# Shaping a minibinder around a tryptophan on an ArsR/SmtB regulator

A tryptophan, with its broad indole ring, stands out on one helix of the target, a metalloregulator ArsR/SmtB family transcription factor from Actinomycetes. Around it lie small and polar residues and several positively charged side chains.

Target sequence: MSFDTRQLTTAAELKALAHPLRLAIAERLGIDGPMTASELAEVLDETPANCSWHLRKLAEHGLVEETNEGRGRRRPWRATSVGLTWDEGTDDPNRNAAGRELTEQIIQREVDRFRRNRIVAETDEWRLGAIQNAVWMTEAEASVWHDDLKEVMMRYRGRLTGDADRPDGARLVHMLALASVDREGDR

The starting design was a minibinder of 64 residues: SGILSEEEREEIQEELRRILEWLRENVPPEYRPDVDWVLEFLEEGMIEDTLILIGQFAAEVAAN

Backbone model:
Amino acid sequence: MSFDTRQLTTAAELKALAHPLRLAIAERLGIDGPMTASELAEVLDETPANCSWHLRKLAEHGLVEETNEGRGRRRPWRATSVGLTWDEGTDDPNRNAAGRELTEQIIQREVDRFRRNRIVAETDEWRLGAIQNAVWMTEAEASVWHDDLKEVMMRYRGRLTGDADRPDGARLVHMLALASVDREGDR
Amino acid sequence: SGILSEEEREEIQEELRRILEWLRENVPPEYRPDVDWVLEFLEEGMIEDTLILIGQFAAEVAAN
Repeated sequence: MSFDTRQLTTAAELKALAHPLRLAIAERLGIDGPMTASELAEVLDETPANCSWHLRKLAEHGLVEETNEGRGRRRPWRATSVGLTWDEGTDDPNRNAAGRELTEQIIQREVDRFRRNRIVAETDEWRLGAIQNAVWMTEAEASVWHDDLKEVMMRYRGRLTGDADRPDGARLVHMLALASVDREGDR
Repeated sequence: SGILSEEEREEIQEELRRILEWLRENVPPEYRPDVDWVLEFLEEGMIEDTLILIGQFAAEVAAN
């Protein structure tokens, strides 16, 4: 089964993910594959009941689903997609506000992770770090650039969907890319 | 803390049932399935889990 990126289109979907524990659950299922509520509780330092509650809230929006294995509360859950996208510039202000909140939570989560995972003394083995740049682009140029960046970031997504095998020595690499245009008239 | 007698557990279970039934009748209809789901834990005798879930439900309602 191939899991593609899912576009979130409603304020309700975005609000369901804009909760720290629900975001952590969705992330864990996307990375590690199917897990029971008890397994999630152990890795997230939570109770199984609380994880079951949040799994149910995610499932109401189709973001996770129970698998056909096991019985009752012992069925593993799985993510229904590999990645998520959403627009923050729609004509629905509630959808836009919910999307901005989700984006802010992801930014905070990934920046905190980067700070924890940065190992300066060991960087020669893994040559990863921050990339920052600013350059003048037209709207059309920025659109093409943004699409190219998405393609690069999704190059190995088959290793999450199960369409490709994970090679020996692979470790999980977290990526966040943010781009914005200055407001008209800013210096 | 400590071990509860069977009589004490039954008293707590009945009090929790009363609270959940009140919630079911007083929350907006879109929350009733959540209350029913918490009641399932109570009916299985999972008192501590039920307390956790009532707290979580209350927090979610207050956030909306």

All structures and binding effects described here were computed, not measured.

In the starting model, the binder's helices 2 and 3 met this tryptophan, W53, and reached the target's basic residues R22, R56, K57 and R73. Each round made one change to the binder, always on the best design so far.

## Round 1: Q56R

Q56, on binder helix 3, lay against target W53 and hydrogen-bonded to target H54. With arginine in its place, predicted affinity decreased, and the change was dropped. The variant could not be placed confidently on the target. A longer, positive side chain may have been a poor match for an already basic surface.

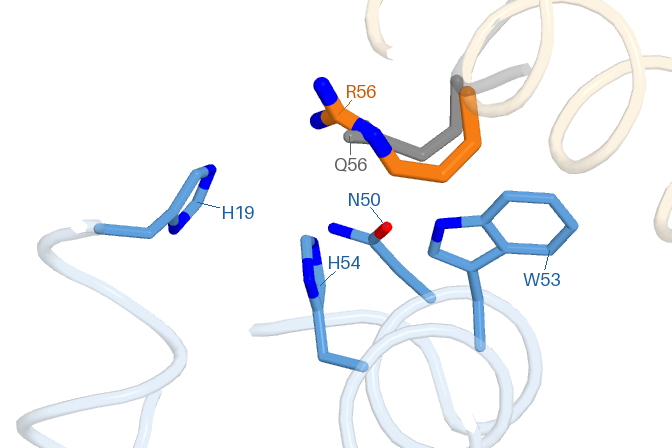
Q56R is shown with target H19, N50, W53 and H54, with the old side chain in gray, the new one in orange and target residues in blue. Dashes in these pictures mark polar contacts in a single prediction; some don't hold up in repeat predictions, and the text doesn't count them.

## Round 2: F57L

Leucine replaced F57, a helix 3 residue that rested on target W53. The variant was superior by the score and became the best design so far. L57 still met W53, so the contacts alone did not explain the gain. A smaller, more flexible side chain may have fitted the indole more comfortably.

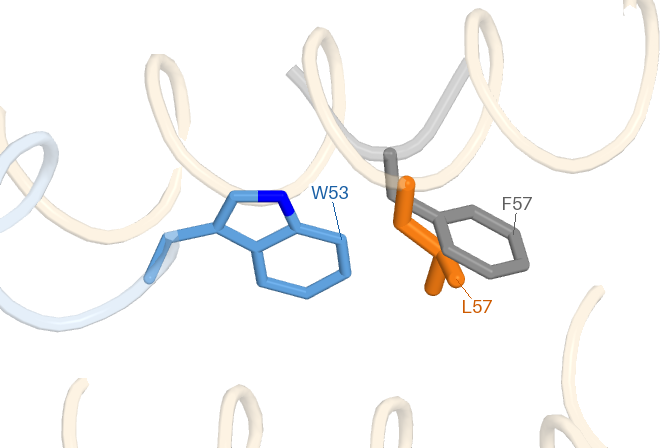
F57L is shown beside target W53.

## Round 3: V38I

V38, on binder helix 2, only grazed target W53 and was lengthened to isoleucine. The change was predicted to be helpful and was carried forward. I38 remained at the margin of W53, so the extra carbon perhaps improved packing within the binder.

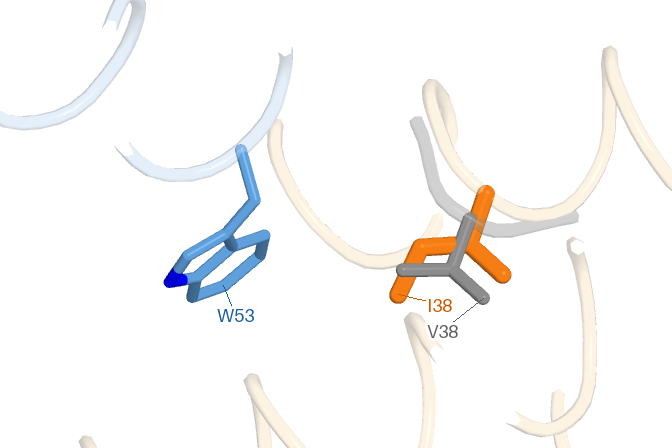
V38I is shown near target W53.

## Round 4: E44W

E44, on binder helix 2, formed a salt bridge with target R73. Tryptophan here was expected to reduce affinity greatly, and glutamate stayed. W44 found no stable partner on the target, and binder F41 also lost its contact with R73. Those losses need not have been the cause, since the bulky ring may itself have been hard to accommodate.

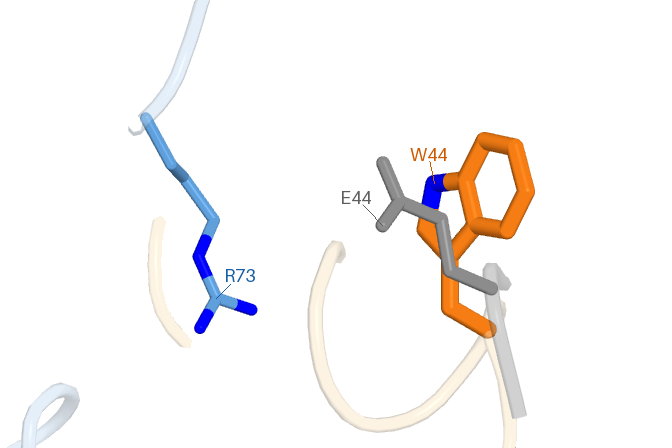
E44W is shown with target R73.

## Round 5: M46L

M46, in the binder loop between helices 2 and 3, brushed target R73. Changing it to leucine left predicted affinity about the same, and methionine was retained. L46 had no lasting target contact, which suggested that the original touch contributed little.

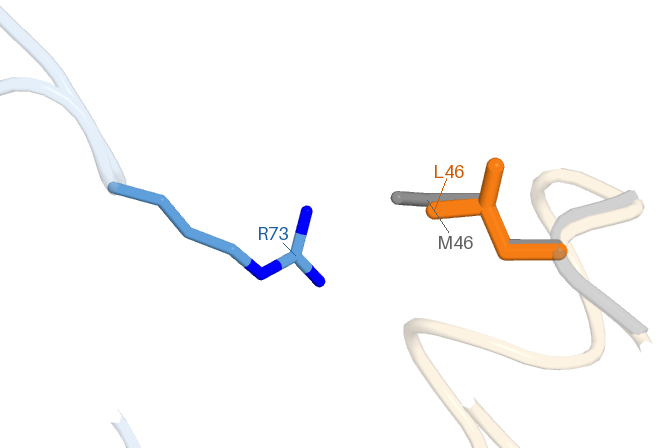
M46L is shown near target R73.

## Round 6: D49L

Binder D49, on helix 3, sat against target A49 and was changed to leucine. The variant was far inferior by the score and was set aside. No reliable bound arrangement emerged. Although leucine might seem a natural partner for alanine, the aspartate may have offered useful negative charge or kept a partly exposed position well solvated.

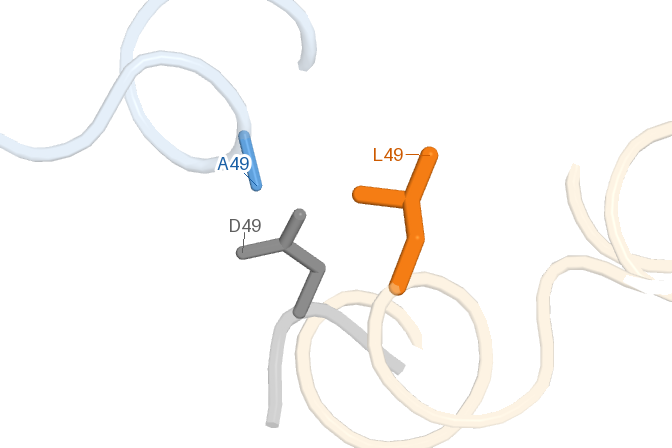
D49L is shown with target A49.

## Round 7: I52L

I52, on binder helix 3, touched T47 in a target loop and was exchanged for its isomer, leucine. Predicted affinity increased, and the change was kept. L52 now lay against target N50. Moving the branch point away from the backbone probably suited this surface better, and leucine also generally favors helices more than isoleucine does.

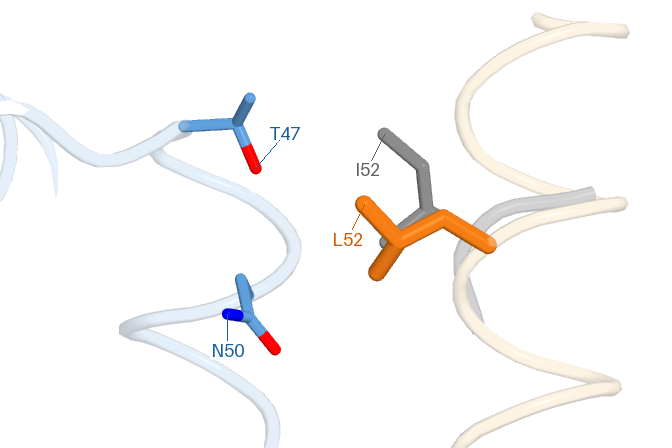
I52L is shown with target T47 and N50.

## Round 8: Q56V

In the best design so far, binder Q56 hydrogen-bonded to target N50 while leaning on target W53. Valine was predicted to be harmful and was not adopted. V56 kept the W53 contact but could not form the hydrogen bond, and binder E60 lost touch with target K57. Together with round 1, this suggested a preference for a neutral, polar side chain of glutamine's reach.

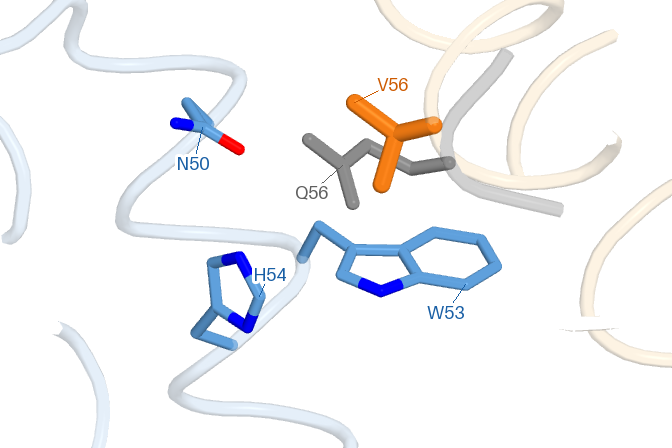
Q56V is shown with target N50, W53 and H54.

## Round 9: I38W

Binder I38, which made only glancing contact with target W53, was enlarged to tryptophan. Predicted affinity fell sharply, so isoleucine remained. The modelled position of the binder became uncertain. A space that accepted one extra carbon probably had no room for an indole.

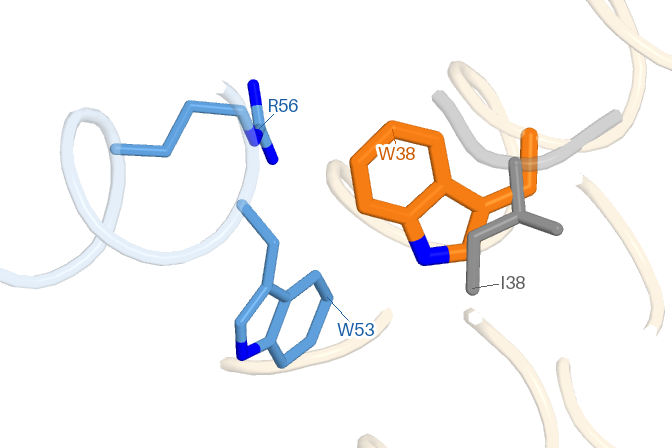
I38W is shown with target W53 and R56, with the variant laid onto the earlier design's pose.

## Round 10: L53V

Binder L53, on helix 3, nestled against target A49 and W53. Shortening it to valine was expected to reduce affinity substantially, and the change was discarded. V53 touched the same residues, so the contacts gave no direct explanation. Valine may have filled the space less snugly or made the helix less stable.

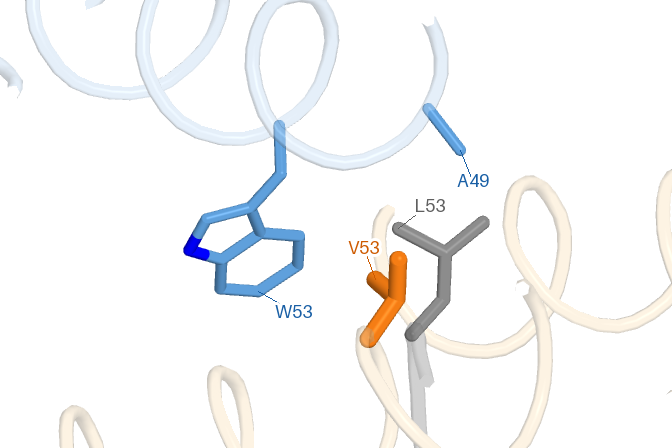
L53V is shown with target A49 and W53.

## Round 11: E44M

Binder E44, still paired with target R73, was this time changed to methionine. The change was predicted to be harmless but offered no gain, so glutamate stayed. M44 held no steady contact with the target, and binder F41 again parted from R73. Because round 4 had shown the same losses, its penalty more likely came from tryptophan's size or shape than from the missing salt bridge.

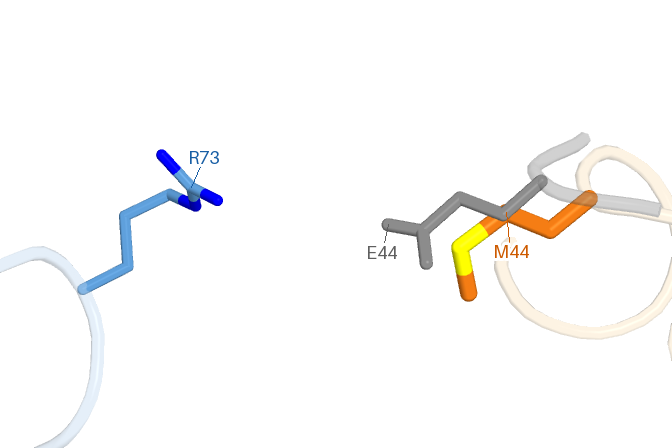
E44M is shown with target R73.

## Round 12: E60K

Binder E60, on helix 3, formed a salt bridge with target R22 and lay against target W53 and K57. Reversing its charge with lysine gave a design far inferior by the score, which was not kept. No dependable model of the complex resulted. Repulsion from R22 and K57 was a likely cause.

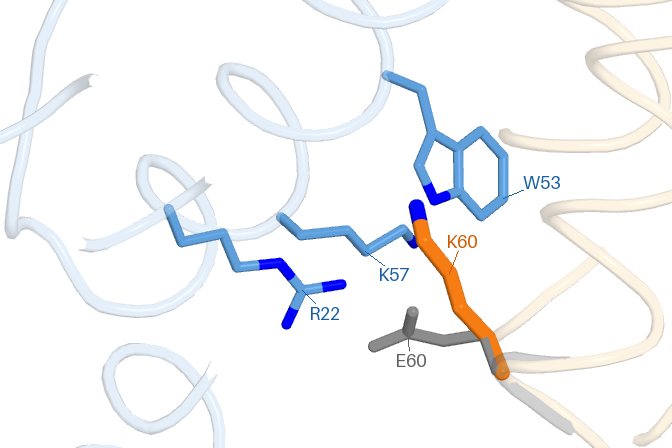
E60K is shown with target R22, W53 and K57, with the variant superimposed on the earlier design's pose.

## Round 13: F41Y

F41, on binder helix 2, contacted target A49 and R73, and the change to tyrosine added a hydroxyl. Predicted affinity was essentially unchanged, and phenylalanine was retained. Y41 preserved both contacts and gained a hydrogen bond to R73. That bond may only have repaid the cost of displacing water from its partners.

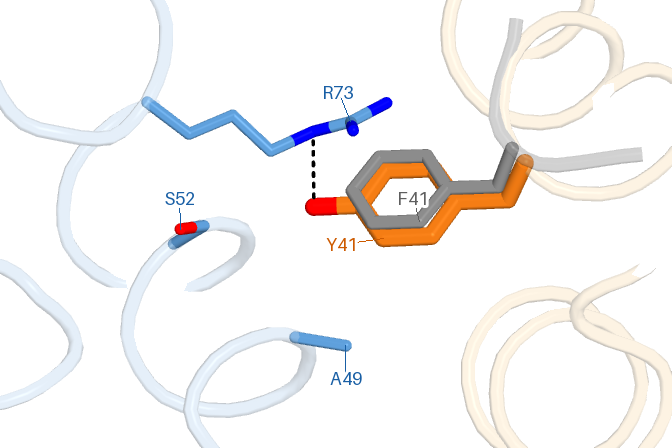
F41Y is shown with target A49, S52 and R73.

## Round 14: L53H

Histidine replaced binder L53, the leucine seated against target A49 and W53. The change was predicted to be very harmful, and leucine stayed. The variant had no well-defined placement on the target. A polar ring probably suited this nonpolar patch poorly, and the valine result suggested that leucine's shape mattered as well.

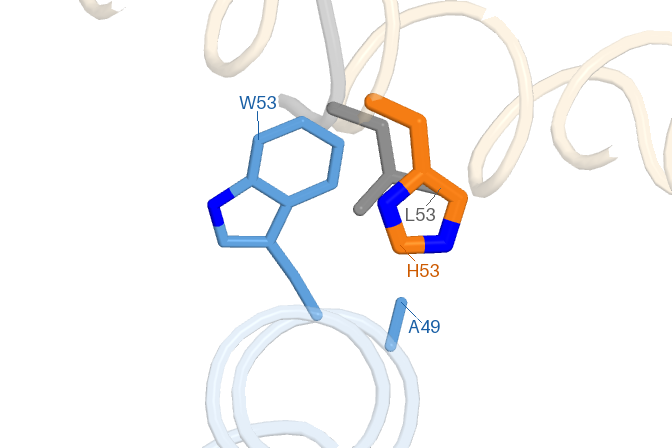
L53H is shown beside target A49 and W53.

## Round 15: W37Y

W37, on binder helix 2, spread across target S52, W53 and R56. With tyrosine there, predicted affinity decreased, and the change was dropped. Y37 hydrogen-bonded to S52 and still met R56 but no longer reached W53, against which binder I38 now settled. The new contacts apparently did not make up for the larger ring's coverage.

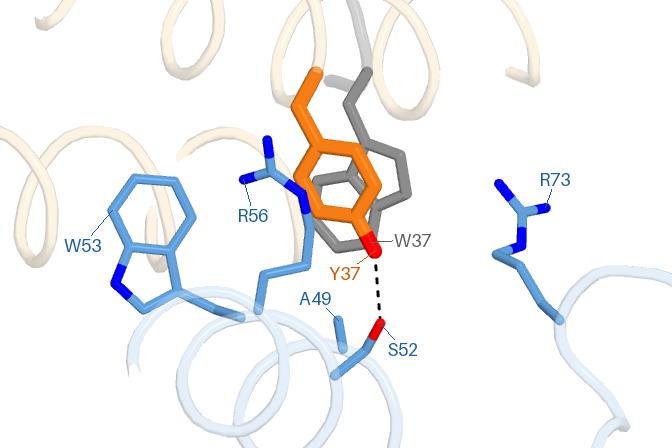
W37Y is shown with target A49, S52, W53, R56 and R73.

## The final design

The overall best design carried V38I+I52L+F57L. It was far superior to the start by the score, and its interface was predicted with confidence.

Final sequence: SGILSEEEREEIQEELRRILEWLRENVPPEYRPDVDWILEFLEEGMIEDTLLLIGQLAAEVAAN

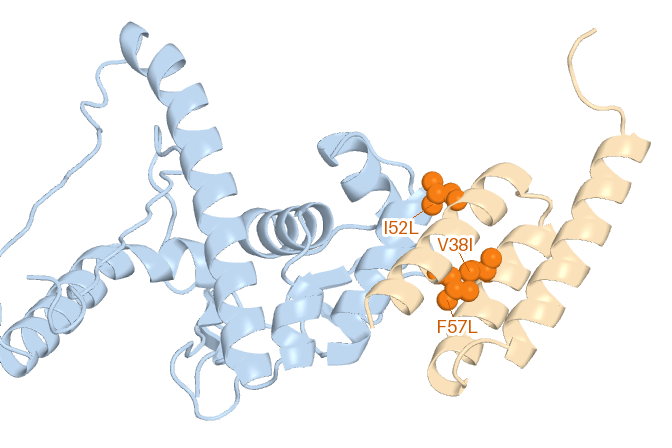
The final complex is shown with the target in pale blue, the binder in pale orange and the side chains of V38I+I52L+F57L as orange spheres.

## What this target wants from a binder

The predictions favored a closely fitted nonpolar surface around target W53, built from binder W37, L53 and L57, with isoleucine at binder position 38 on its margin. Beside it, they favored binder L52 against target N50 and the neutral amide of binder Q56 as a hydrogen-bonding partner.

They also favored keeping the binder's acidic D49 and E60, the latter paired with target R22. Binder D34 formed modelled salt bridges with target R56 and K57 but was never varied. Contacts with target R73 seemed less important, since binder position 41 tolerated tyrosine, 44 methionine and 46 leucine.

In the binder, the predictions argued against positive charge at 56 or 60, tryptophan at 38 or 44, leucine at 49, valine at 53 or 56, histidine at 53, and the smaller tyrosine ring at 37. Every predicted gain came from a modest adjustment to the size or shape of a side chain that was already hydrophobic.